Biochemist: The target is an HPt domain-containing protein from Flavobacteriales: MDKHYDLTYLHQVFHGQEAKVRRIVALFVARAEVLDRQMMSCIRQSRLFDLHPVATTLSAGVRMLGLTSLESLVQDIERCSKERVDMHRLPALVSQLHGSLNAVCQSMSQDLARS

The starting nanobody, numbered sequentially, is: QVQLVESGGGPVEAGGSLRLSCAASGRTSSIKLMAWFRQAPGKEREFLSVLNWKNGSTSIADSVKGRFTMSRDPAKITVYLQMNGLKPEDTAVYYCAANEVELFPGVGYPEDYDDWGQGTQVTVSS

Predicted starting complex, target first:
């Protein structure tokens, strides 16, 4: 009961086909790591406008897996980078997302390994 | 829950045309995307085309743009790949794929698809 994510939708779609659900979770973990590195690179190189497409991609997966704790953070990054407002906040927002996303992905990876 | 069956492959001479079909059955109401891939011997599966089932829009890989066209018959839950100007390098097993969850937009990778057909062989002779 201490999970950061919700697989109810995926179990409904796949009708208990656990291998398919596990594949989607594994795909999210792999792609989230890539997206996280891309956002950190954007911050290090001051390419703040490049954050928007990366954040939009991550937002889709965050919503699908019920990662409500990350949703507002990703939306803030997406909004700031798309609308070019409060851009001074982006380094701190990306840093916070890096920590939270890493914790969620570690939890998902541990759950995948238990079977 | 979703089964895909490709048909329409076979031998064809260079410059010729083929139309592949992929019929979906089972729990088809959950399908989000349908796609065509191909795999030549010793190579990875190559993305060719994807169709968004909701609105019918398609995207075609640059390598075959202008020669291949994807379409659908919504009444039969069937997609097609029209292949014109075929070349010997088009020789491959052609696969239909579908997903029921679109985790990330703009999917052109095999791992983005949950269901796959058995494939249909296309052999282009010179």
């Amino acid at each position: 009961m201490d999970k950061h994510y919700d697989l109810t939708y995926l179990h409904q779609v796949f009708h208990g086909q656990e291998a398919k659900v596990r594949r989607i979770v594994a795909l999210f973990v792999a792609r989230a790591e890539v997206l996280d590195r891309q956002m950190m690179s954007c911050i290090r190189q001051s390419r703040l406008f490049d954050l928007h497409p990366v954040a939009t991609t991550l937002s889709a997966g965050v919503r699908m897996l019920g990662l409500t704790s990350l949703e507002s953070l990703v939306q803030d990054i997406e909004r700031c980078s798309k609308e070019r407002v409060d851009m001074h906040r982006l380094p701190a927002l990306v840093s916070q997302l890096h920590g939270s996303l890493n914790a969620v992905c570690q939890s998902m990876s541990q759950d995948l390994a238990r079977s | 829950q979703v089964q895909l069956v490709e048909s329409g492959g076979g031998p064809v001479e260079a410059g010729g045309s083929l139309r592949l079909s992929c019929a979906a059955s089972g729990r088809t109401s959950s399908i989000k995307l349908m796609a065509w891939f191909r795999q030549a011997p010793g190579k990875e599966r190559e993305f060719l085309s994807v169709l968004n089932w909701k609105n019918g829009s398609t995207s075609i890989a640059d390598s075959v743009k202008g020669r291949f066209t994807m379409s659908r018959d919504p009444a039969k839950i069937t997609v097609y790949l029209q292949m014109n100007g075929l070349k010997p390098e088009d020789t491959a097993v052609y696969y239909c794929a579908a997903n029921e969850v679109e985790l990330f937009p703009g999917v052109g990778y095999p791992e983005d698809y949950d269901d796959w057909g058995q494939g249909t062989q296309v052999t282009v002779s010179s």

Structural biologist: All structures and binding effects here are computed, not measured, and may be mistaken.

Biochemist: What do R27G in CDR1 and Y109E in CDR3 do?

Structural biologist: Predicted affinity decreases. Binder R27 rests against target H15 and binder Y109 against target R31, but the variant cannot be placed reliably. Glutamate could pair with arginine, yet that may not repay losing two large side chains. The baseline stays.

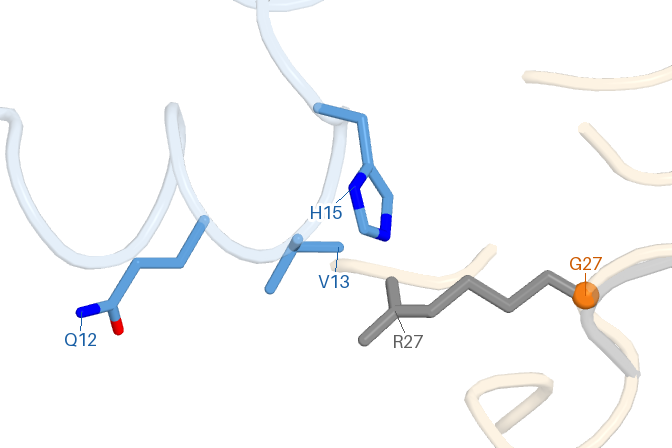
R27G overlaid on the earlier pose near target Q12, V13 and H15, with the old side chain gray, the new orange and target residues blue. Here and below, any dashes link polar atoms that lie close in one sampled model; only those that persist from model to model count as bonds in the text.

Biochemist: How about L33F in CDR1 with E111D in CDR3?

Structural biologist: The modelled interface deteriorates, leaving no dependable pose. Binder L33 has no steady target contact, while E111 makes a backbone hydrogen bond to target R23 and a salt bridge with target R31. Either added bulk or the shorter acid could be responsible.

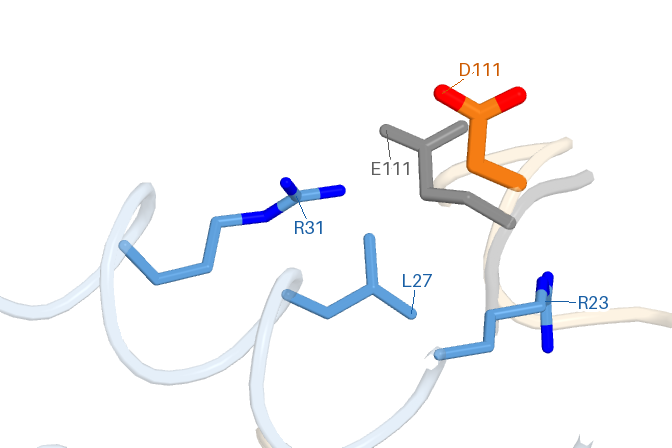
E111D beside target R23, L27 and R31.

Biochemist: And R27T alone?

Structural biologist: It is predicted to be harmless, with no clear gain. Threonine still touches target H15, so arginine's length and charge seem dispensable. The baseline keeps R27.

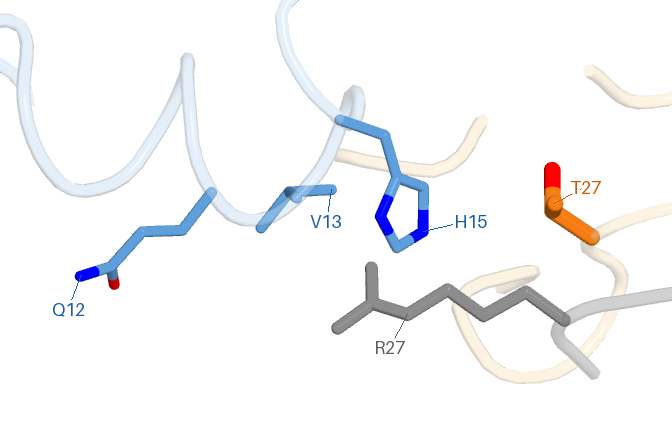
R27T near target Q12, V13 and H15.

Biochemist: What if E111D accompanies K32Y in CDR1?

Structural biologist: That pair is predicted to be harmful. Binder K32 only grazes target Y9, and with an aromatic ring there and the shorter acid at 111, the pose becomes uncertain. Both E111D variants so far also add a ring to CDR1, so the cause remains open.

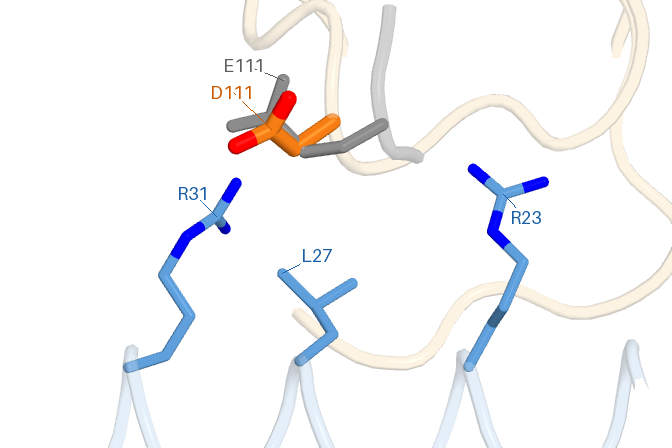
E111D with target R23, L27 and R31.

Biochemist: What about R27N and K32Q, with F104L in CDR3?

Structural biologist: Predicted affinity decreases, and no trustworthy pose emerges. Binder F104 lies against target F28, R31 and T57, a surface leucine may cover less well than a flat ring. The CDR1 swaps also alter residues near target H15 and Y9, so F104L isn't isolated.

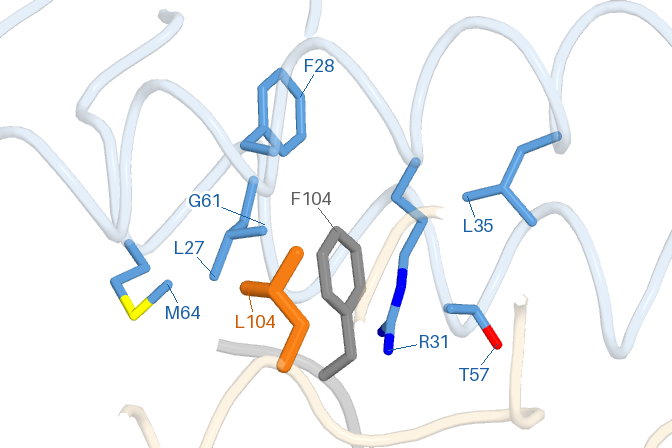
F104L among target residues including F28, R31 and T57.

Biochemist: Suppose K32Y joins V101I and L103F in CDR3?

Structural biologist: The modelled interface deteriorates, with no clear placement. Binder V101 nestles against target L10, V13, F14 and M64, and binder L103 against target I24, L27, F28, G61 and M64. Larger side chains may crowd this hydrophobic patch, though K32Y could contribute.

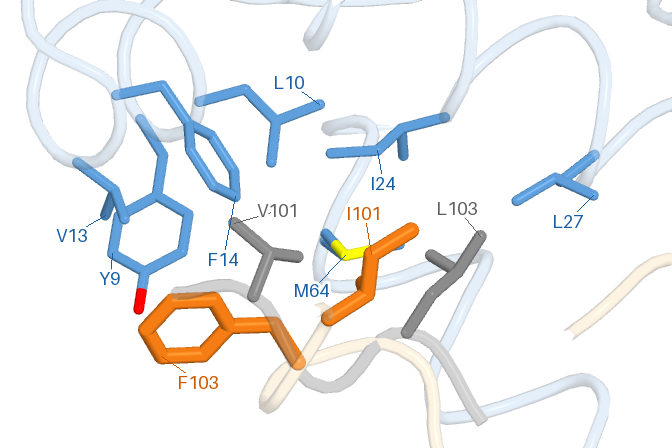
L103F and V101I near target L10, V13, F14, I24, L27 and M64.

Biochemist: How do S30N in CDR1, N99A in CDR3 and E111D fare?

Structural biologist: Predicted affinity increases, and all three enter the baseline. Binder N30 hydrogen-bonds to the backbone of target V13, where serine had no steady contact, perhaps because the amide reaches farther. Position 99 has no steady partner either way. Binder D111 keeps the backbone bond to target R23 but loses the R31 salt bridge, so that bridge appears expendable. No single swap can take the credit.

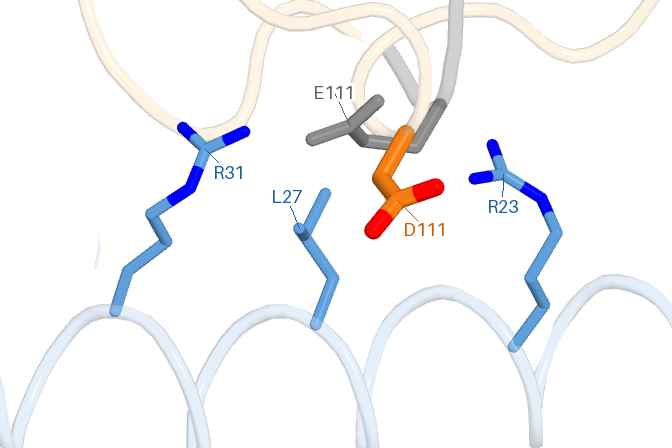
E111D alongside target R23, L27 and R31.

Biochemist: What happens with Y109G and Y113R, both in CDR3?

Structural biologist: The modelled interface deteriorates sharply, and the pose is unresolved. Binder Y109 leans on target R31, and binder Y113 brushes target R23. Glycine removes a ring and may loosen the loop, while arginine brings positive charge toward an already positive surface.

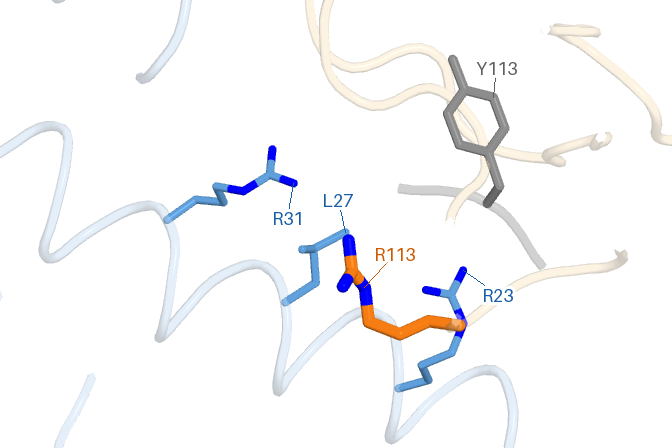
Y113R overlaid on the earlier pose near target R23, L27 and R31.

Biochemist: And G108T, also in CDR3?

Structural biologist: This swap is predicted to be helpful and joins the baseline. Neither residue steadily touches the target, but binder F104 gains contact with target G61. Threonine is less flexible than glycine, so it may steady the loop, an indirect effect the contacts cannot confirm.

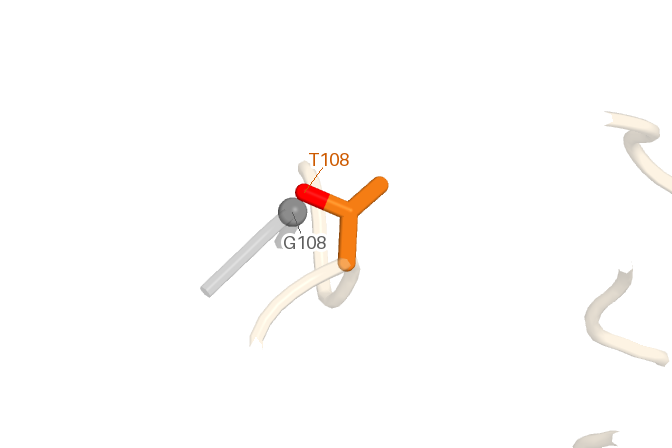
G108T, with no target residue close enough to draw.

Biochemist: What about R27K with E100T in CDR3?

Structural biologist: Predicted affinity decreases steeply, without a reliable pose. Binder R27 hardly reaches target H15, whereas binder E100 lies against target F14 and forms a salt bridge with target K20. Threonine loses both reach and charge, plausibly the larger disturbance, though the swaps aren't separated.

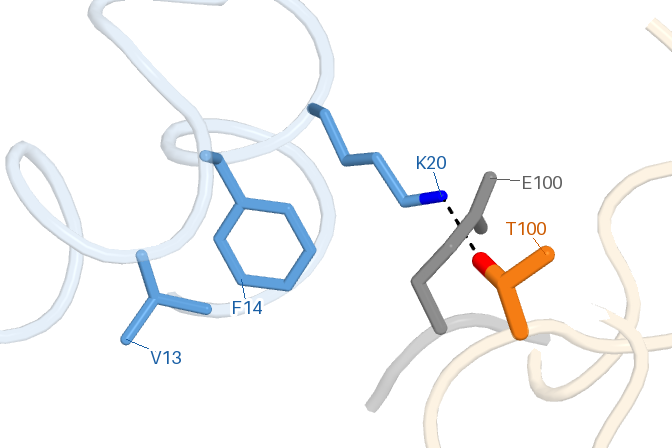
E100T near target V13, F14 and K20.

Biochemist: How does N30H go with P105L in CDR3?

Structural biologist: They are predicted to be very harmful, and the placement is uncertain. Histidine may not reproduce binder N30's bond to the target V13 backbone. Binder P105 sits against target T57, and replacing proline also releases a backbone constraint that may shape the loop.

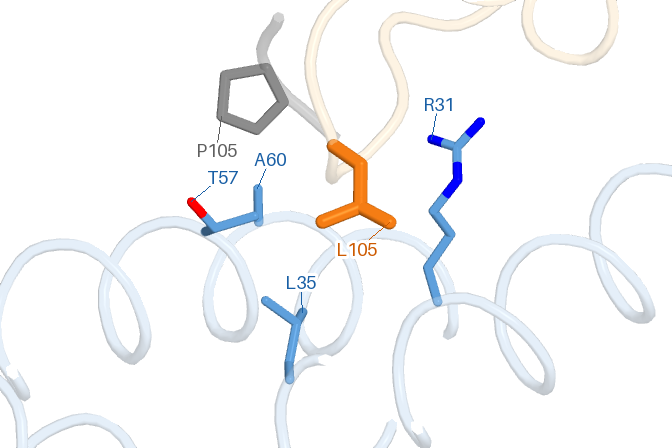
P105L overlaid on the earlier pose near target R31, L35, T57 and A60.

Biochemist: What of S57K in CDR2, with V101I and L103P?

Structural biologist: The modelled interface deteriorates badly, with no convincing pose. Binder S57 has no steady contact, but V101 and L103 cover the hydrophobic patch around target I24 and M64. Proline at 103 would sacrifice leucine's reach and could distort the backbone, though the other swaps may matter too.

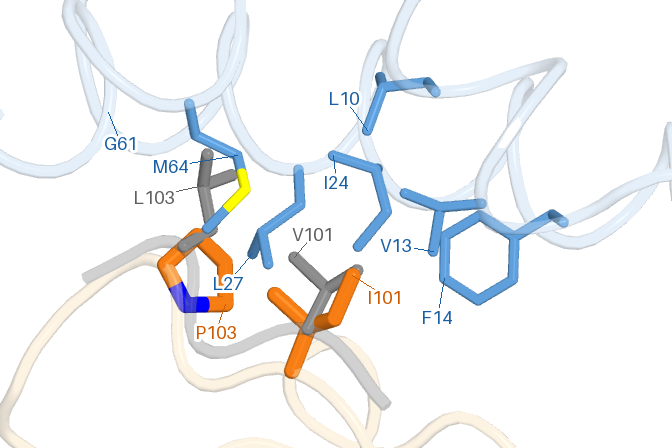
L103P and V101I near target L10, F14, I24, L27 and M64.

Biochemist: And E100H with V101S?

Structural biologist: There is a large decrease in predicted affinity, and the pose is in doubt. Histidine gives up the negative charge facing target K20. Serine puts a small polar group where valine meets target L10, F14, I24 and M64, probably a poor match.

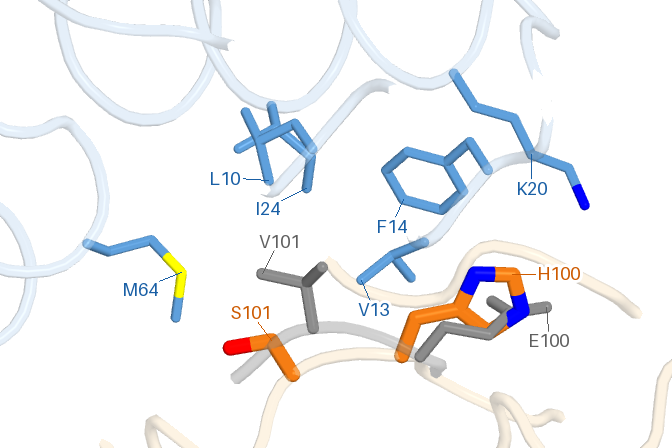
V101S and E100H overlaid on the earlier pose near target L10, F14, K20, I24 and M64.

Biochemist: What does D112L do by itself in CDR3?

Structural biologist: It is predicted to be strongly harmful, leaving no credible pose. Binder D112 forms a salt bridge with target R31, which leucine cannot. With the bridge from position 111 already gone, this one is probably important.

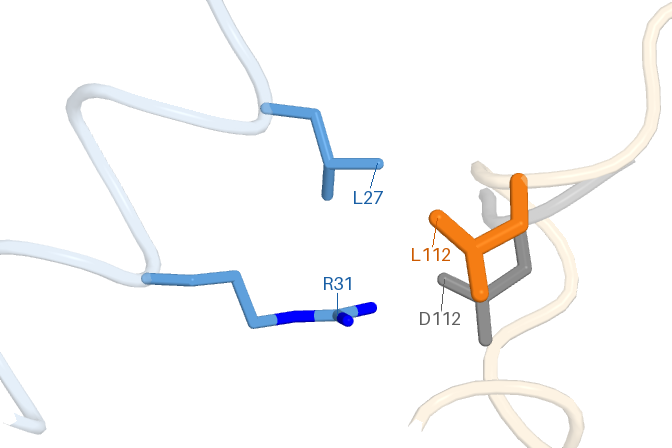
D112L overlaid on the earlier pose near target L27 and R31.

Biochemist: What about Y113K and its CDR3 neighbour D114M?

Structural biologist: Predicted affinity decreases, and the nanobody sits differently. Binder Y113 makes a backbone hydrogen bond to target R23, while binder D114 forms a salt bridge with R23 and touches target F14. Afterwards, K113 meets target V13 and M114 has no steady partner. Losing an acid while adding a base may disfavor the original pose.

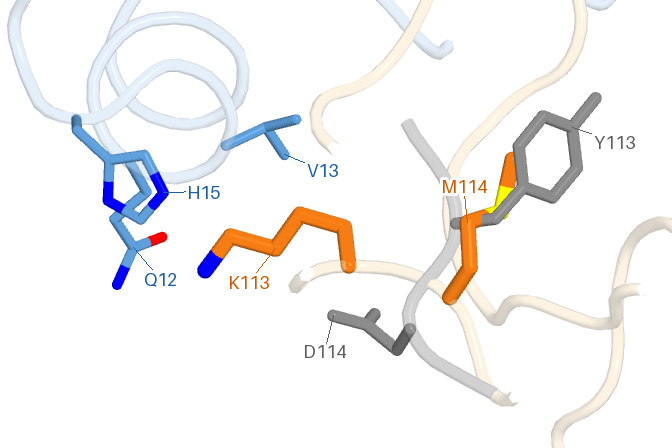
Y113K and D114M near target Q12, V13 and H15, with the old binder laid onto the new pose.

Biochemist: And P105Y alone?

Structural biologist: The modelled interface deteriorates severely, and no pose is dependable. This isolates the binder proline beside target T57. Its compact shape, its rigid backbone or both seem necessary.

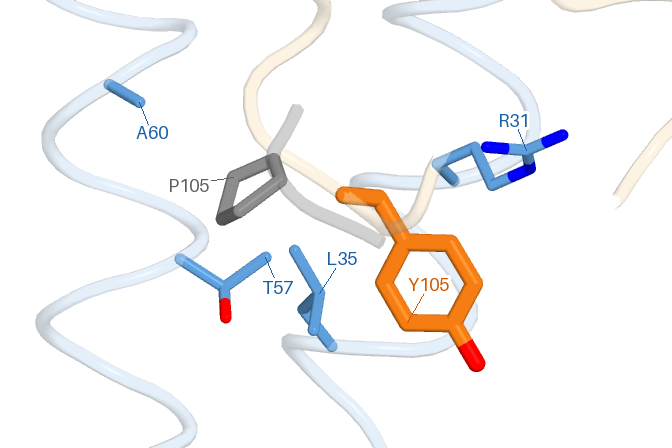
P105Y overlaid on the earlier pose near target R31, L35, T57 and A60.

Biochemist: How about P105M, D112F and Y113L together?

Structural biologist: Predicted affinity decreases greatly, with the placement unsettled. This removes the proline against target T57, the acid paired with target R31, and the tyrosine whose backbone bonds to target R23. Changing 105 or 112 alone is already costly, so Y113L cannot be judged.

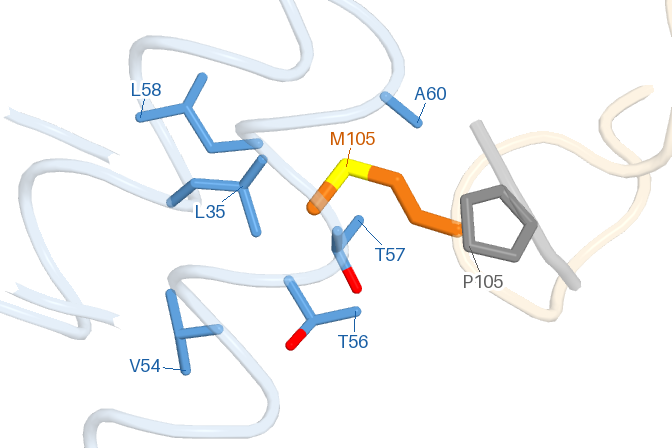
P105M near target residues including L35, T57 and A60.

Biochemist: What do R27T and E100L give?

Structural biologist: The modelled interface improves, and both join the baseline. Binder T27 loses arginine's faint contact with target H15. Binder L100 gives up the salt bridge to target K20 but lies against target V13 as well as F14. R27T was neutral in an earlier step, which points to leucine without proving it. A nonpolar side chain with enough reach may suit this spot better than the more polar threonine or histidine.

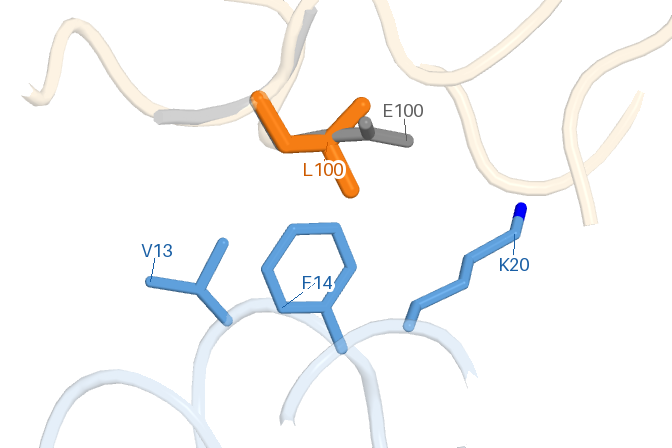
E100L beside target V13, F14 and K20.

Biochemist: Which design comes out best overall?

Structural biologist: The one carrying R27T, S30N, N99A, E100L, G108T and E111D. Its predicted affinity is far above the start's, though confidence in the modelled interface is only moderate. Its sequence is: QVQLVESGGGPVEAGGSLRLSCAASGTTSNIKLMAWFRQAPGKEREFLSVLNWKNGSTSIADSVKGRFTMSRDPAKITVYLQMNGLKPEDTAVYYCAAALVELFPGVTYPDDYDDWGQGTQVTVSS

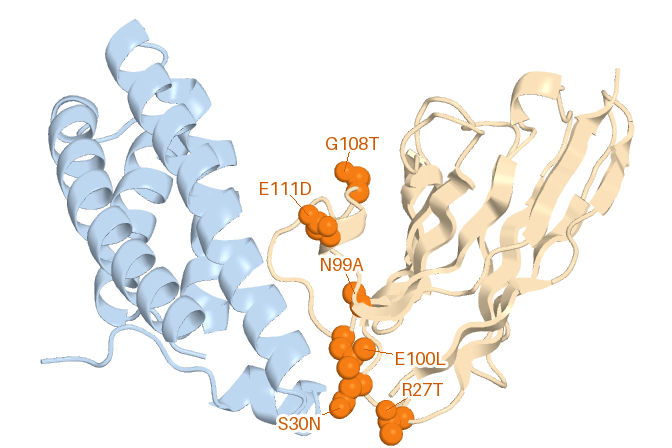
The final complex, with the target pale blue, the binder pale orange and side chains differing from the start as orange spheres.

Biochemist: So what does this target want from a binder?

Structural biologist: The predictions favor a hydrophobic CDR3 stretch set against its helices. Binder L100 and V101 cover target V13 and F14, binder L103 meets target I24, L27, F28 and M64, and the ring of binder F104 spans target F28, R31, L35, T57 and G61. Proline is favored at 105 and threonine over glycine at 108, with Y109 resting on target R31.

Acids suit the positive rim: binder D112 pairs with target R31, D114 with target R23, and D115 with target K20. In CDR1, binder N30 hydrogen-bonds to target H15 and the V13 backbone.

The clearest things to avoid are replacing P105 and losing the acid at 112. Resizing 101, 103 or 104, removing the ring at 109 and adding positive charge at 113 also look unfavorable, though that evidence comes only from combined swaps.